A nanobody against an archaeal nucleotidyl transferase domain protein

The target was an archaeal polymerase nucleotidyl transferase domain-containing protein, or possibly one domain of it: MDNKKKVLRILFENPTYSFHLRELARKGKVHPNSLIKITDELKSEGIVTKNKKKHLIEIKLNLENEKTIFVKKIENLKGVFDSGLLTYLKEKYSPSSITLIGSYSRGEDIEKSDIDIVISSETKKQFDLDRFEKKLKRKIHILIPSKKDITREFFNNLINGVTLYGGIKNEAI

The starting binder was a 115-residue nanobody: QVQLVESGGALVQPGGSLRLSCAASGFLIRRYAIRWYRQAPGKEREWVAGMLQSPRFTSYEDSVKGRFTISRDDARNTVYLQMNSLKPEDTAVYYCNVDLGEDYWGQGTQVTVSS

Predicted starting complex, target first:
């Protein structure tokens, strides 16, 4: 993983936090000179803001910029794929569909947000997700709804989610 | 072994409130959809409320909407049903339920609403 992607991951994992430059360099295990270049590039792209206060530089995500949210959405989806979670869920559930819903699917998640995944499957059993939660820095909920669980609100979340595998069928309603 | 234990049922006056508890053991309650049912004497068991694995997704039978609230305490492995503005029609034995591949039920707790 290149240094720019490492820095982006840390920022997207901590979307509401303001980092000092040295703090972010330590977390990313990136040389300070490389980090200055990376964060200047991210600022020029509109993804971060940099505030210079005396001898300190604070770096945070520019959440007012639609581009930032879109890039974060893409990285969230890539993170789910790279974690191996999708492959694991396919193996355990033999599902007809897997859909990512909620704030994480839109790049709008914050530190306390959950990753909500809806699975269409006859398998009701839950499996250990600890390693994926550690990789993704979020709690993961695997939702396997029955007909009674499908409110208008839930259905609207489902159809506005991101289908990661298979497709949503009418009978899921 | 999988076990569900309901508690909190009581006799209350119309307009009163109760909070029912469902303590789970043998599984993690946060991992499954949990539901409340009730059964009045001589009637079939009917669904009352449900909560999906993500606790923000709750559902309610029409006659209890706005009066009943399902909630969960993951640290205590317990689901609750807060019941407000109780009516005589709410008189029943209340059960919690989980589907782990087959249905599991608690023993039930009696709620009686009478003046």
């Amino acid at each position: 993983m290149d240094n720019k992607k490492k820095v982006l991951r840390i920022l997207f994992e901590n979307p509401t936090y303001s980092f000092h430059l040295r703090e972010l360099a330590r977390k990313g295990k990136v040389h300070p000179n490389s980090l200055i270049k990376i964060t200047d590039e991210l600022k020029s792209e509109g993804i971060v803001t940099k505030n210079k206060k005396k001898h300190l530089i604070e770096i945070k995500l520019n959440l007012e910029n639609e581009k930032t949210i879109f890039v974060k959405k893409i990285e969230n989806l890539k993170g789910v794929f790279d974690s191996g979670l999708l492959t694991y869920l396919k193996e355990k559930y033999s599902p007809s569909s897997i859909t990512l819903i909620g704030s994480y699917s839109r790049g709008e998640d914050i530190e306390k947000s959950d990753i909500d995944i809806v699975i269409s499957s006859e398998t009701k059993k839950q499996f250990d997700l600890d390693r994926f939660e550690k990789k993704l820095k979020r709690k993961i909920h695997i939702l396997i709804p029955s007909k009674k669980d499908i409110t208008r609100e839930f259905f609207n979340n489902l159809i506005n989610g991101v289908t990661l595998y298979g497709g949503i069928k009418n009978e899921a309603i | 072994q999988v076990q569900l234990v309901e508690s909190g049922g009581a006799l209350v006056q119309p307009g009163g409130s109760l909070r029912l508890s469902c303590a789970a053991s043998g599984f993690l309650i946060r991992r499954y959809a949990i539901r409340w049912y009730r059964q009045a004497p001589g009637k079939e068991r009917e669904w009352v409320a449900g909560m999906l694995q993500s606790p923000r997704f709750t559902s309610y039978e029409d006659s209890v909407k706005g009066r009943f609230t399902i909630s969960r305490d993951d640290a205590r492995n317990t689901v609750y049903l807060q019941m407000n503005s109780l009516k005589p029609e709410d008189t029943a034995v209340y059960y919690c339920n989980v589907d782990l591949g087959e249905d599991y039920w608690g023993q039930g707790t009696q709620v009686t609403v009478s003046s």

The site centred on the target's strand residues H141 to L143 and the loop and helix beyond them. Target I101, L143, P145 and F154 formed a hydrophobic patch, bordered by the charged or polar D116, S146, K148 and D149. The nanobody laid CDR2 across this patch, while CDR1 reached the target loop around Q126. Numbering is sequential along each chain and follows no antibody scheme. All structures and binding effects here came from computation, not measurement.

Design 1. The replacements were R35Y in CDR1 and T58Y and S59L in CDR2. R35 had hydrogen-bonded to target S146 and formed a salt bridge with D149, while T58 and S59 only grazed the surface around T151. Predicted binding fell far below that of the starting sequence, which remained the parent. The variant could not be placed reliably. Losing the salt bridge may have contributed, but the replacements could not be judged separately.

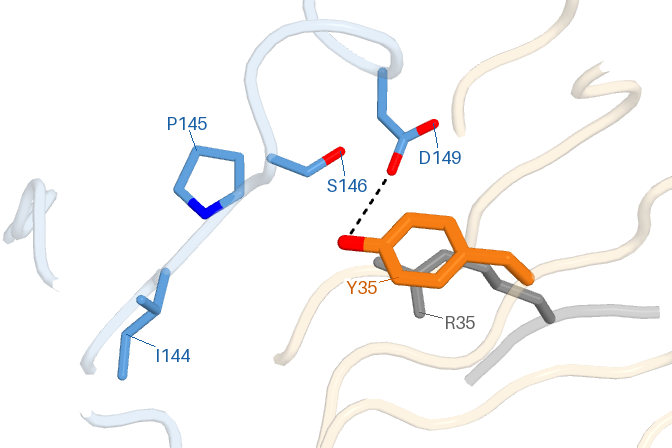
R35Y near target I144, P145, S146 and D149, with the old side chain gray, the new one orange and target residues blue. Only one of the repeated predictions is pictured each time, with dashes for its possible hydrogen bonds; the discussion ignores those that don't recur across predictions.

Design 2. R56K and F57I changed neighbours in CDR2. R56 had paired with target D116, and F57 had rested against I101, L143, F154 and N157. The variant's modelled grip was looser than the parent's. The binder shifted, K56 found no steady partner, and I57 reached only target F154 and N157. Isoleucine probably could not span the patch as the ring had.

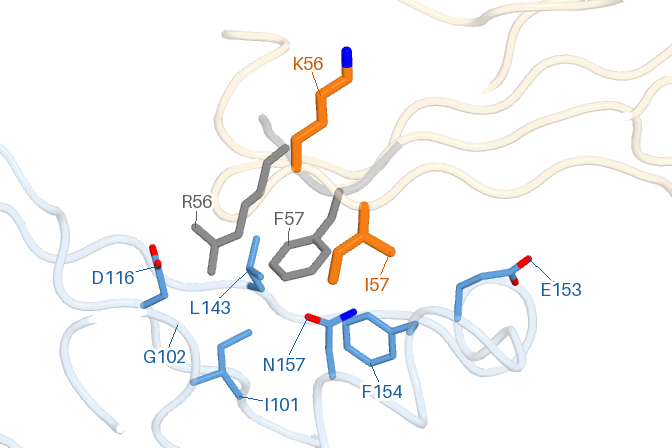
F57I and R56K with target I101, D116, L143, F154 and N157.

Design 3. R31Y in CDR1 came with L52K and S54F in CDR2. R31 had contacted target Q126; L52 had nestled among L143, P145, D149 and F154; and S54 had hydrogen-bonded to D116 beside H141 and L143. Predicted affinity was greatly lowered, and no dependable pose emerged. Burying a lysine in a largely hydrophobic patch was a plausible cause, though either new ring could also have interfered.

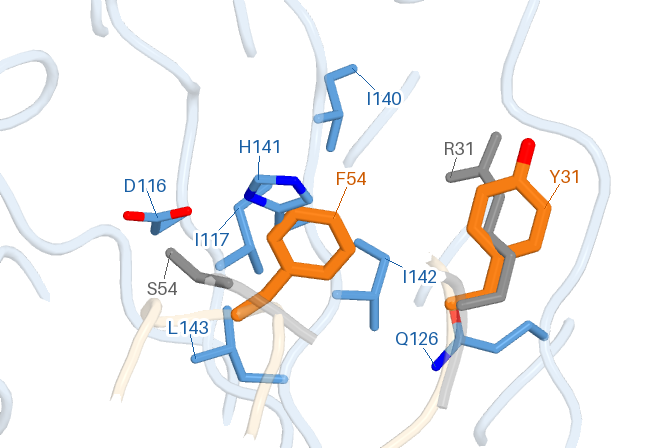
S54F and R31Y laid onto the parent's pose, with target D116, Q126, H141 and L143.

Design 4. Y32L in CDR1 was paired with G101S in CDR3. Y32 had leaned on target Q126 and hydrogen-bonded to its backbone, and G101 had brushed K124. Computed binding moved neither up nor down appreciably, so the parent sequence stayed. L32 still touched target Q126 without the hydrogen bond, S101 made no lasting contact, and binder R31 gained a salt bridge to E133. The tyrosine hydroxyl seemed dispensable in this setting.

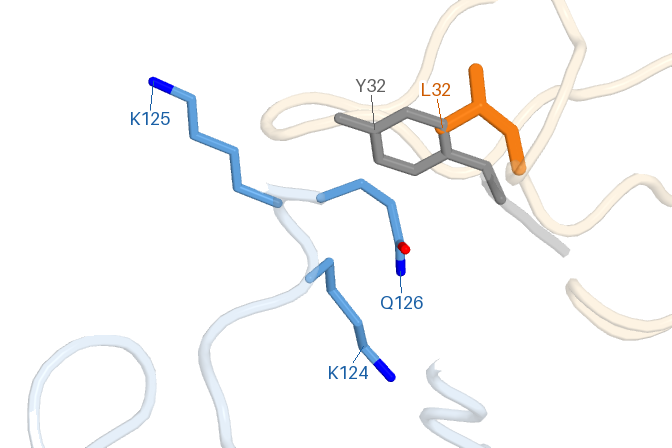
Y32L beside target K124, K125 and Q126.

Design 5. Y32N and R56N put asparagine in place of the ring on target Q126 and the arginine paired with target D116. The predicted grip was looser than before. There was no trustworthy pose to inspect, but a short, neutral side chain at 56 could not have kept the salt bridge, which may have been part of the cost.

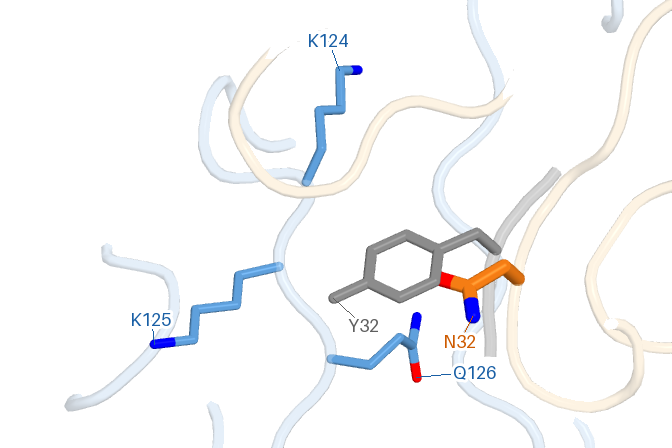
Y32N beside target K124, K125 and Q126.

Design 6. F57Q replaced the ring covering the target's hydrophobic patch, and L100H changed a CDR3 residue with no stable contact. Expected affinity was much lower than the parent's, and the binding position was uncertain. A polar amide would probably be a poor partner for target I101, L143 and F154, although its effect was not isolated.

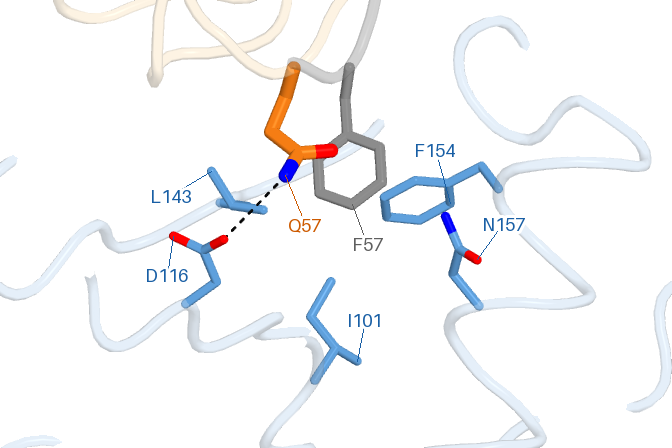
F57Q with target I101, D116, L143, F154 and N157.

Design 7. R56K and F57I, at the D116 salt bridge and the hydrophobic patch of the target, were joined by D99E in CDR3. D99 had scarcely reached target K124. In the model, binding moved downward. E99 hydrogen-bonded to target S146, but K56 again lacked a partner and I57 touched only F154. The new bond apparently did not make up for the losses in CDR2.

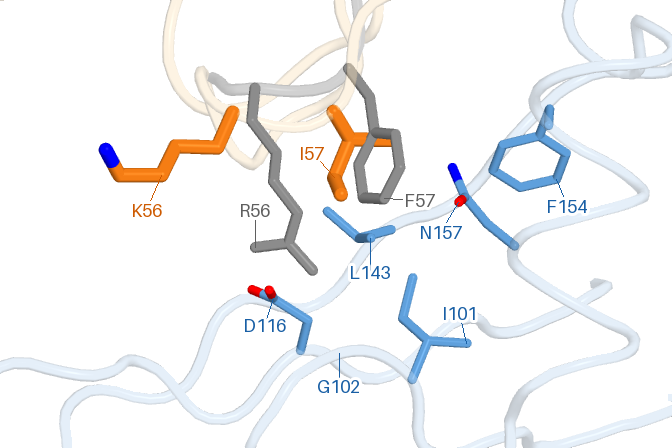
F57I and R56K among target I101, D116, L143, F154 and N157.

Design 8. R56H and F57R effectively moved the positive charge one position along, from opposite target D116 to the position over I101, L143 and F154. The variant's computed grip was looser than before, with no reliable pose. The likely difficulty was mismatched chemistry: a mostly neutral histidine for the acid, and a charged arginine for the hydrophobic surface.

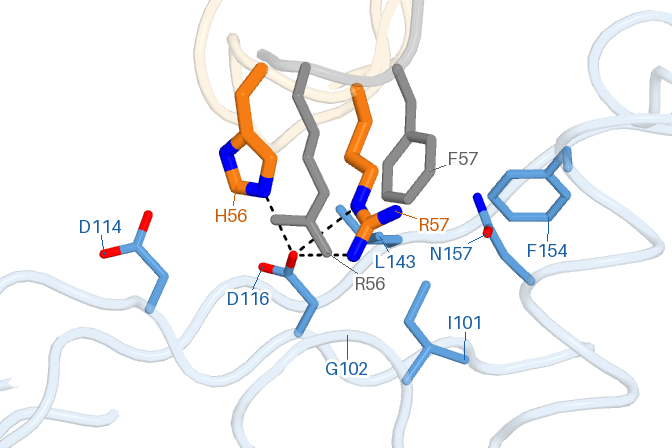
F57R and R56H with target I101, D114, D116, L143 and F154.

Design 9. R56K was made alone, at the salt bridge to target D116. Predicted affinity was essentially neither raised nor lowered, and the replacement was not carried forward. With F57 still beside it, K56 kept the salt bridge. Lysine therefore seemed an adequate substitute, which pointed to F57I as the damaging change in designs 2 and 7.

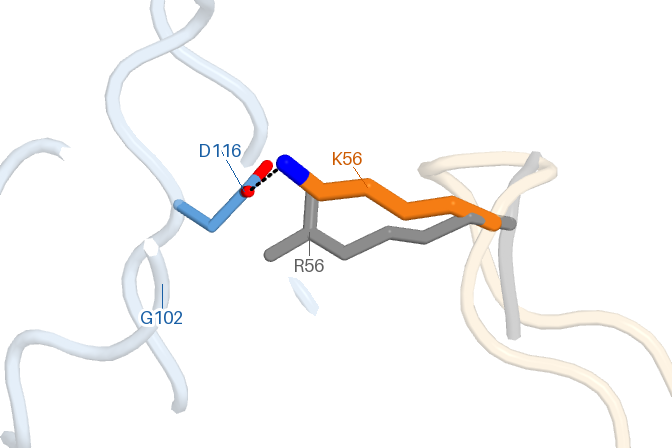
R56K near target G102 and D116.

Design 10. Y32L, at the contact with target Q126, was combined with L52F, where leucine had fitted against target L143, P145, D149 and F154. Modelled binding declined relative to the parent sequence, and the complex had no well-defined arrangement. Since Y32L had been tolerated in design 4, suspicion fell on the phenylalanine, perhaps too bulky for this position.

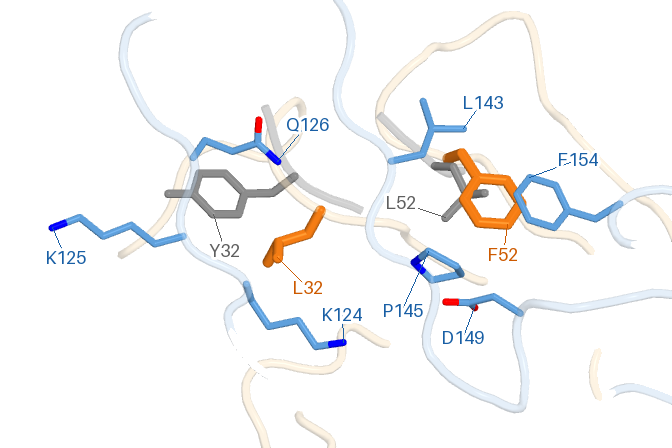
L52F and Y32L with target Q126, L143, P145, D149 and F154.

Design 11. R31T shortened a CDR1 residue that had lain against target Q126 and hydrogen-bonded to it through its own backbone. The predicted grip was tighter than before, and this became the parent sequence. T31 still touched Q126, without that bond. Binder Y32 moved onto target K124, Q53 bonded to the backbone of target I144, and R30 no longer sat near the like-charged target K139. The last two changes had also appeared in design 9 without benefit, so the contacts did not fully explain the gain.

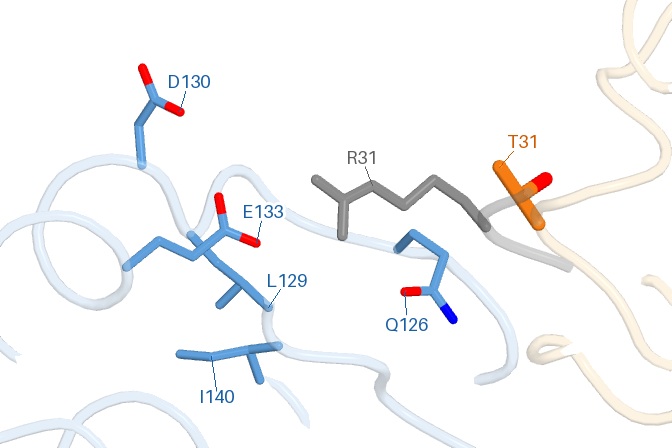
R31T with target Q126, L129, D130, E133 and I140.

Design 12. S54N in CDR2 came with D99E and D103Y in CDR3. In the new parent, S54 touched target H141, D99 hydrogen-bonded to S146, and D103 formed a salt bridge with K148. Computed affinity was lowered. N54 bonded to target D116 and E99 held S146, but Y103 had no steady contact and binder R56 lost its bridge to D116. The forfeited charge pairs probably outweighed the added hydrogen bond.

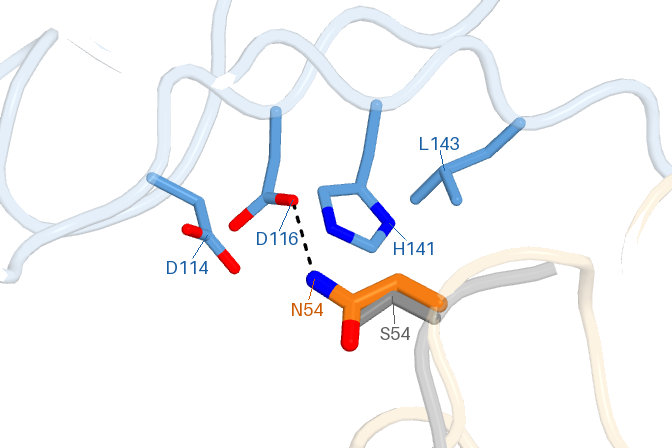
S54N with target D114, D116, H141 and L143.

Design 13. L100E put an acid at a CDR3 position that had only skimmed target K124. Predicted binding stayed about level, and the parent sequence was retained. E100 remained at the fringe of K124 without forming a salt bridge, suggesting that this position was too peripheral to matter much.

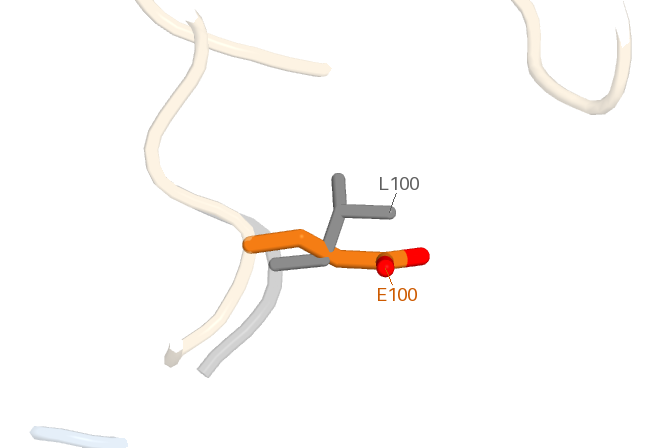
L100E, with no target residue close enough to be drawn.

Design 14. S54H, R56K and L100D changed the residues that had touched target H141, paired with D116 and grazed K124, respectively. The modelled grip tightened, and all three replacements entered the parent sequence. H54 both lay against target H141 and hydrogen-bonded to it, K56 bridged D114 as well as D116, and D100 still hardly met K124. The richer CDR2 network was the likely source of the gain, though no single replacement could be credited, and R56K alone had been neutral.

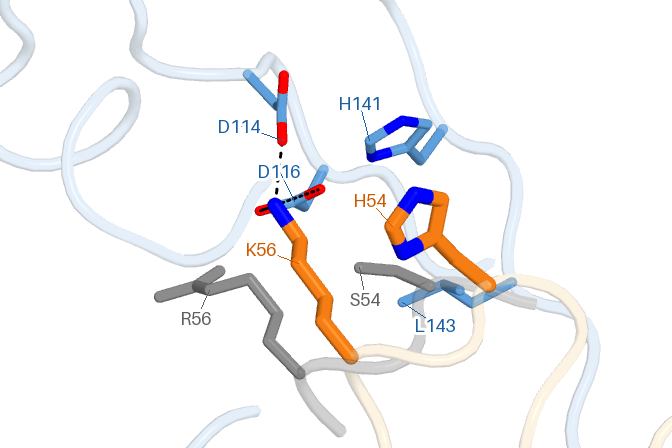
S54H and R56K with target D114, D116, H141 and L143.

Design 15. L28T in CDR1 accompanied D99E. L28 had no persistent target contact, and D99 by now only brushed target K124, S146 and K148. Predicted affinity was raised, and both replacements were carried forward. T28 stayed off the interface, while E99 hydrogen-bonded to target S146. Glutamate's extra reach may have helped, with any benefit masked by other replacements in designs 7 and 12, but a contribution from T28 could not be excluded.

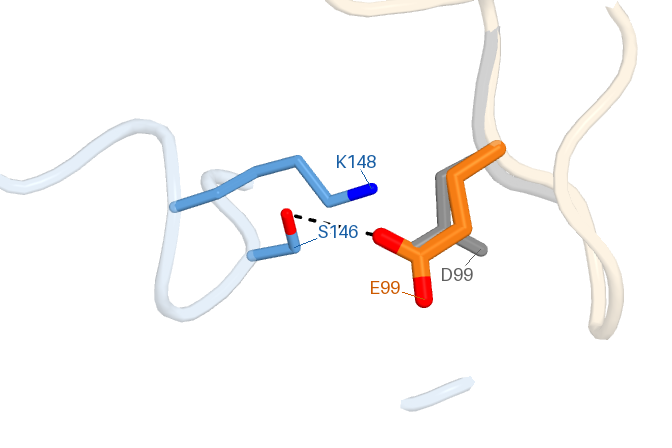
D99E beside target S146 and K148.

Design 16. T31R restored arginine where threonine had lightly touched target K124, K125 and Q126, and G101D added an acid at a CDR3 glycine with no steady contact. Computed binding dropped steeply. R31 lay against target Q126 and D101 bonded to the backbone of K124 and K125, while binder H54 exchanged its hydrogen bond to H141 for one to D114. These contacts did not obviously explain so large a loss, although its direction agreed with the preference for threonine in design 11.

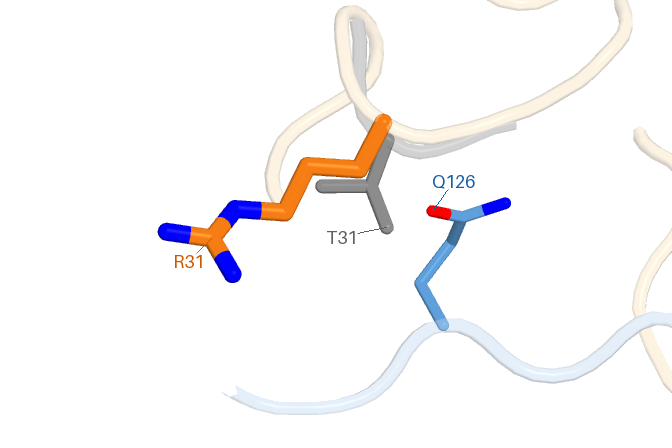
T31R near target Q126, with the old binder laid onto the new pose.

Design 17. R35Y was made alone. The arginine had hydrogen-bonded to target S146, formed a salt bridge with D149 and lain against K148 despite their like charges. The variant's predicted grip was looser than the parent's. Y35 touched target K148 and hydrogen-bonded to D149, but the salt bridge and S146 bond were gone, as was the pairing of binder D103 with K148. A neutral ring apparently could not sustain this charged network.

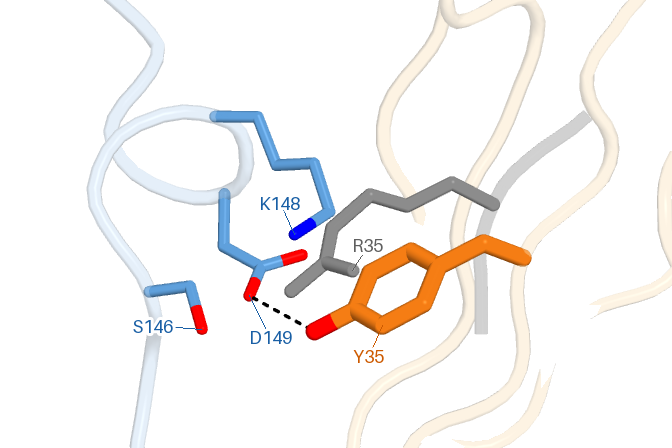
R35Y with target S146, K148 and D149.

The best sequence overall was design 15, which carried L28T, R31T, S54H, R56K, D99E and L100D. It had a confidently modelled interface and was predicted to bind far better than the start.

Its sequence was: QVQLVESGGALVQPGGSLRLSCAASGFTIRTYAIRWYRQAPGKEREWVAGMLQHPKFTSYEDSVKGRFTISRDDARNTVYLQMNSLKPEDTAVYYCNVEDGEDYWGQGTQVTVSS

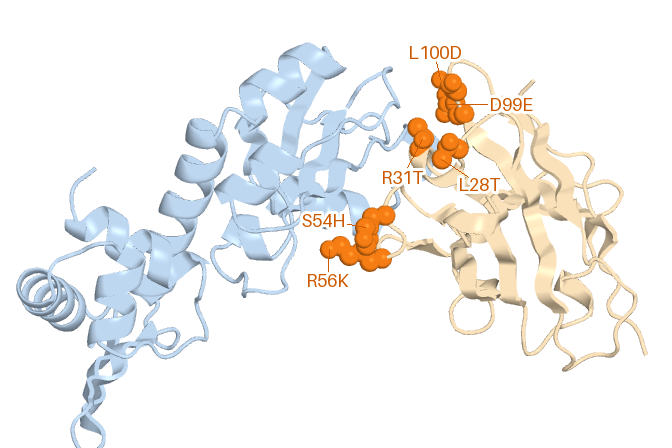
The whole final complex, with the target pale blue, the binder pale orange and side chains that differ from the start as orange spheres.

Taken together, the predictions favored a hydrophobic centre in CDR2 surrounded by matched polar groups. Binder L52 and F57 covered the target patch around L143, with leucine preferred at 52 and an aromatic ring at 57. Beside them, binder Q53 bonded to the target backbone, and the favored combination of H54 and K56 set a hydrogen-bonding ring against target H141 and a long, positive side chain against D114 and D116. On the other flank, the predictions favored arginine at 35 for target S146 and D149, and the best design added glutamate at 99 for S146 while keeping aspartate at 103 for K148. Threonine was preferred to arginine at binder position 31, whereas position 100 accepted leucine or an acid.

The clearest things to avoid were replacing binder R35 with tyrosine and trimming F57 to isoleucine. Combined replacements also argued, less directly, against polar or charged residues at 57, lysine or extra bulk at 52, loss of the charge at 56 or 103, and arginine at 31 together with aspartate at 101. New hydrogen bonds did not rescue predicted binding when they came at the expense of the hydrophobic centre or its flanking salt bridges.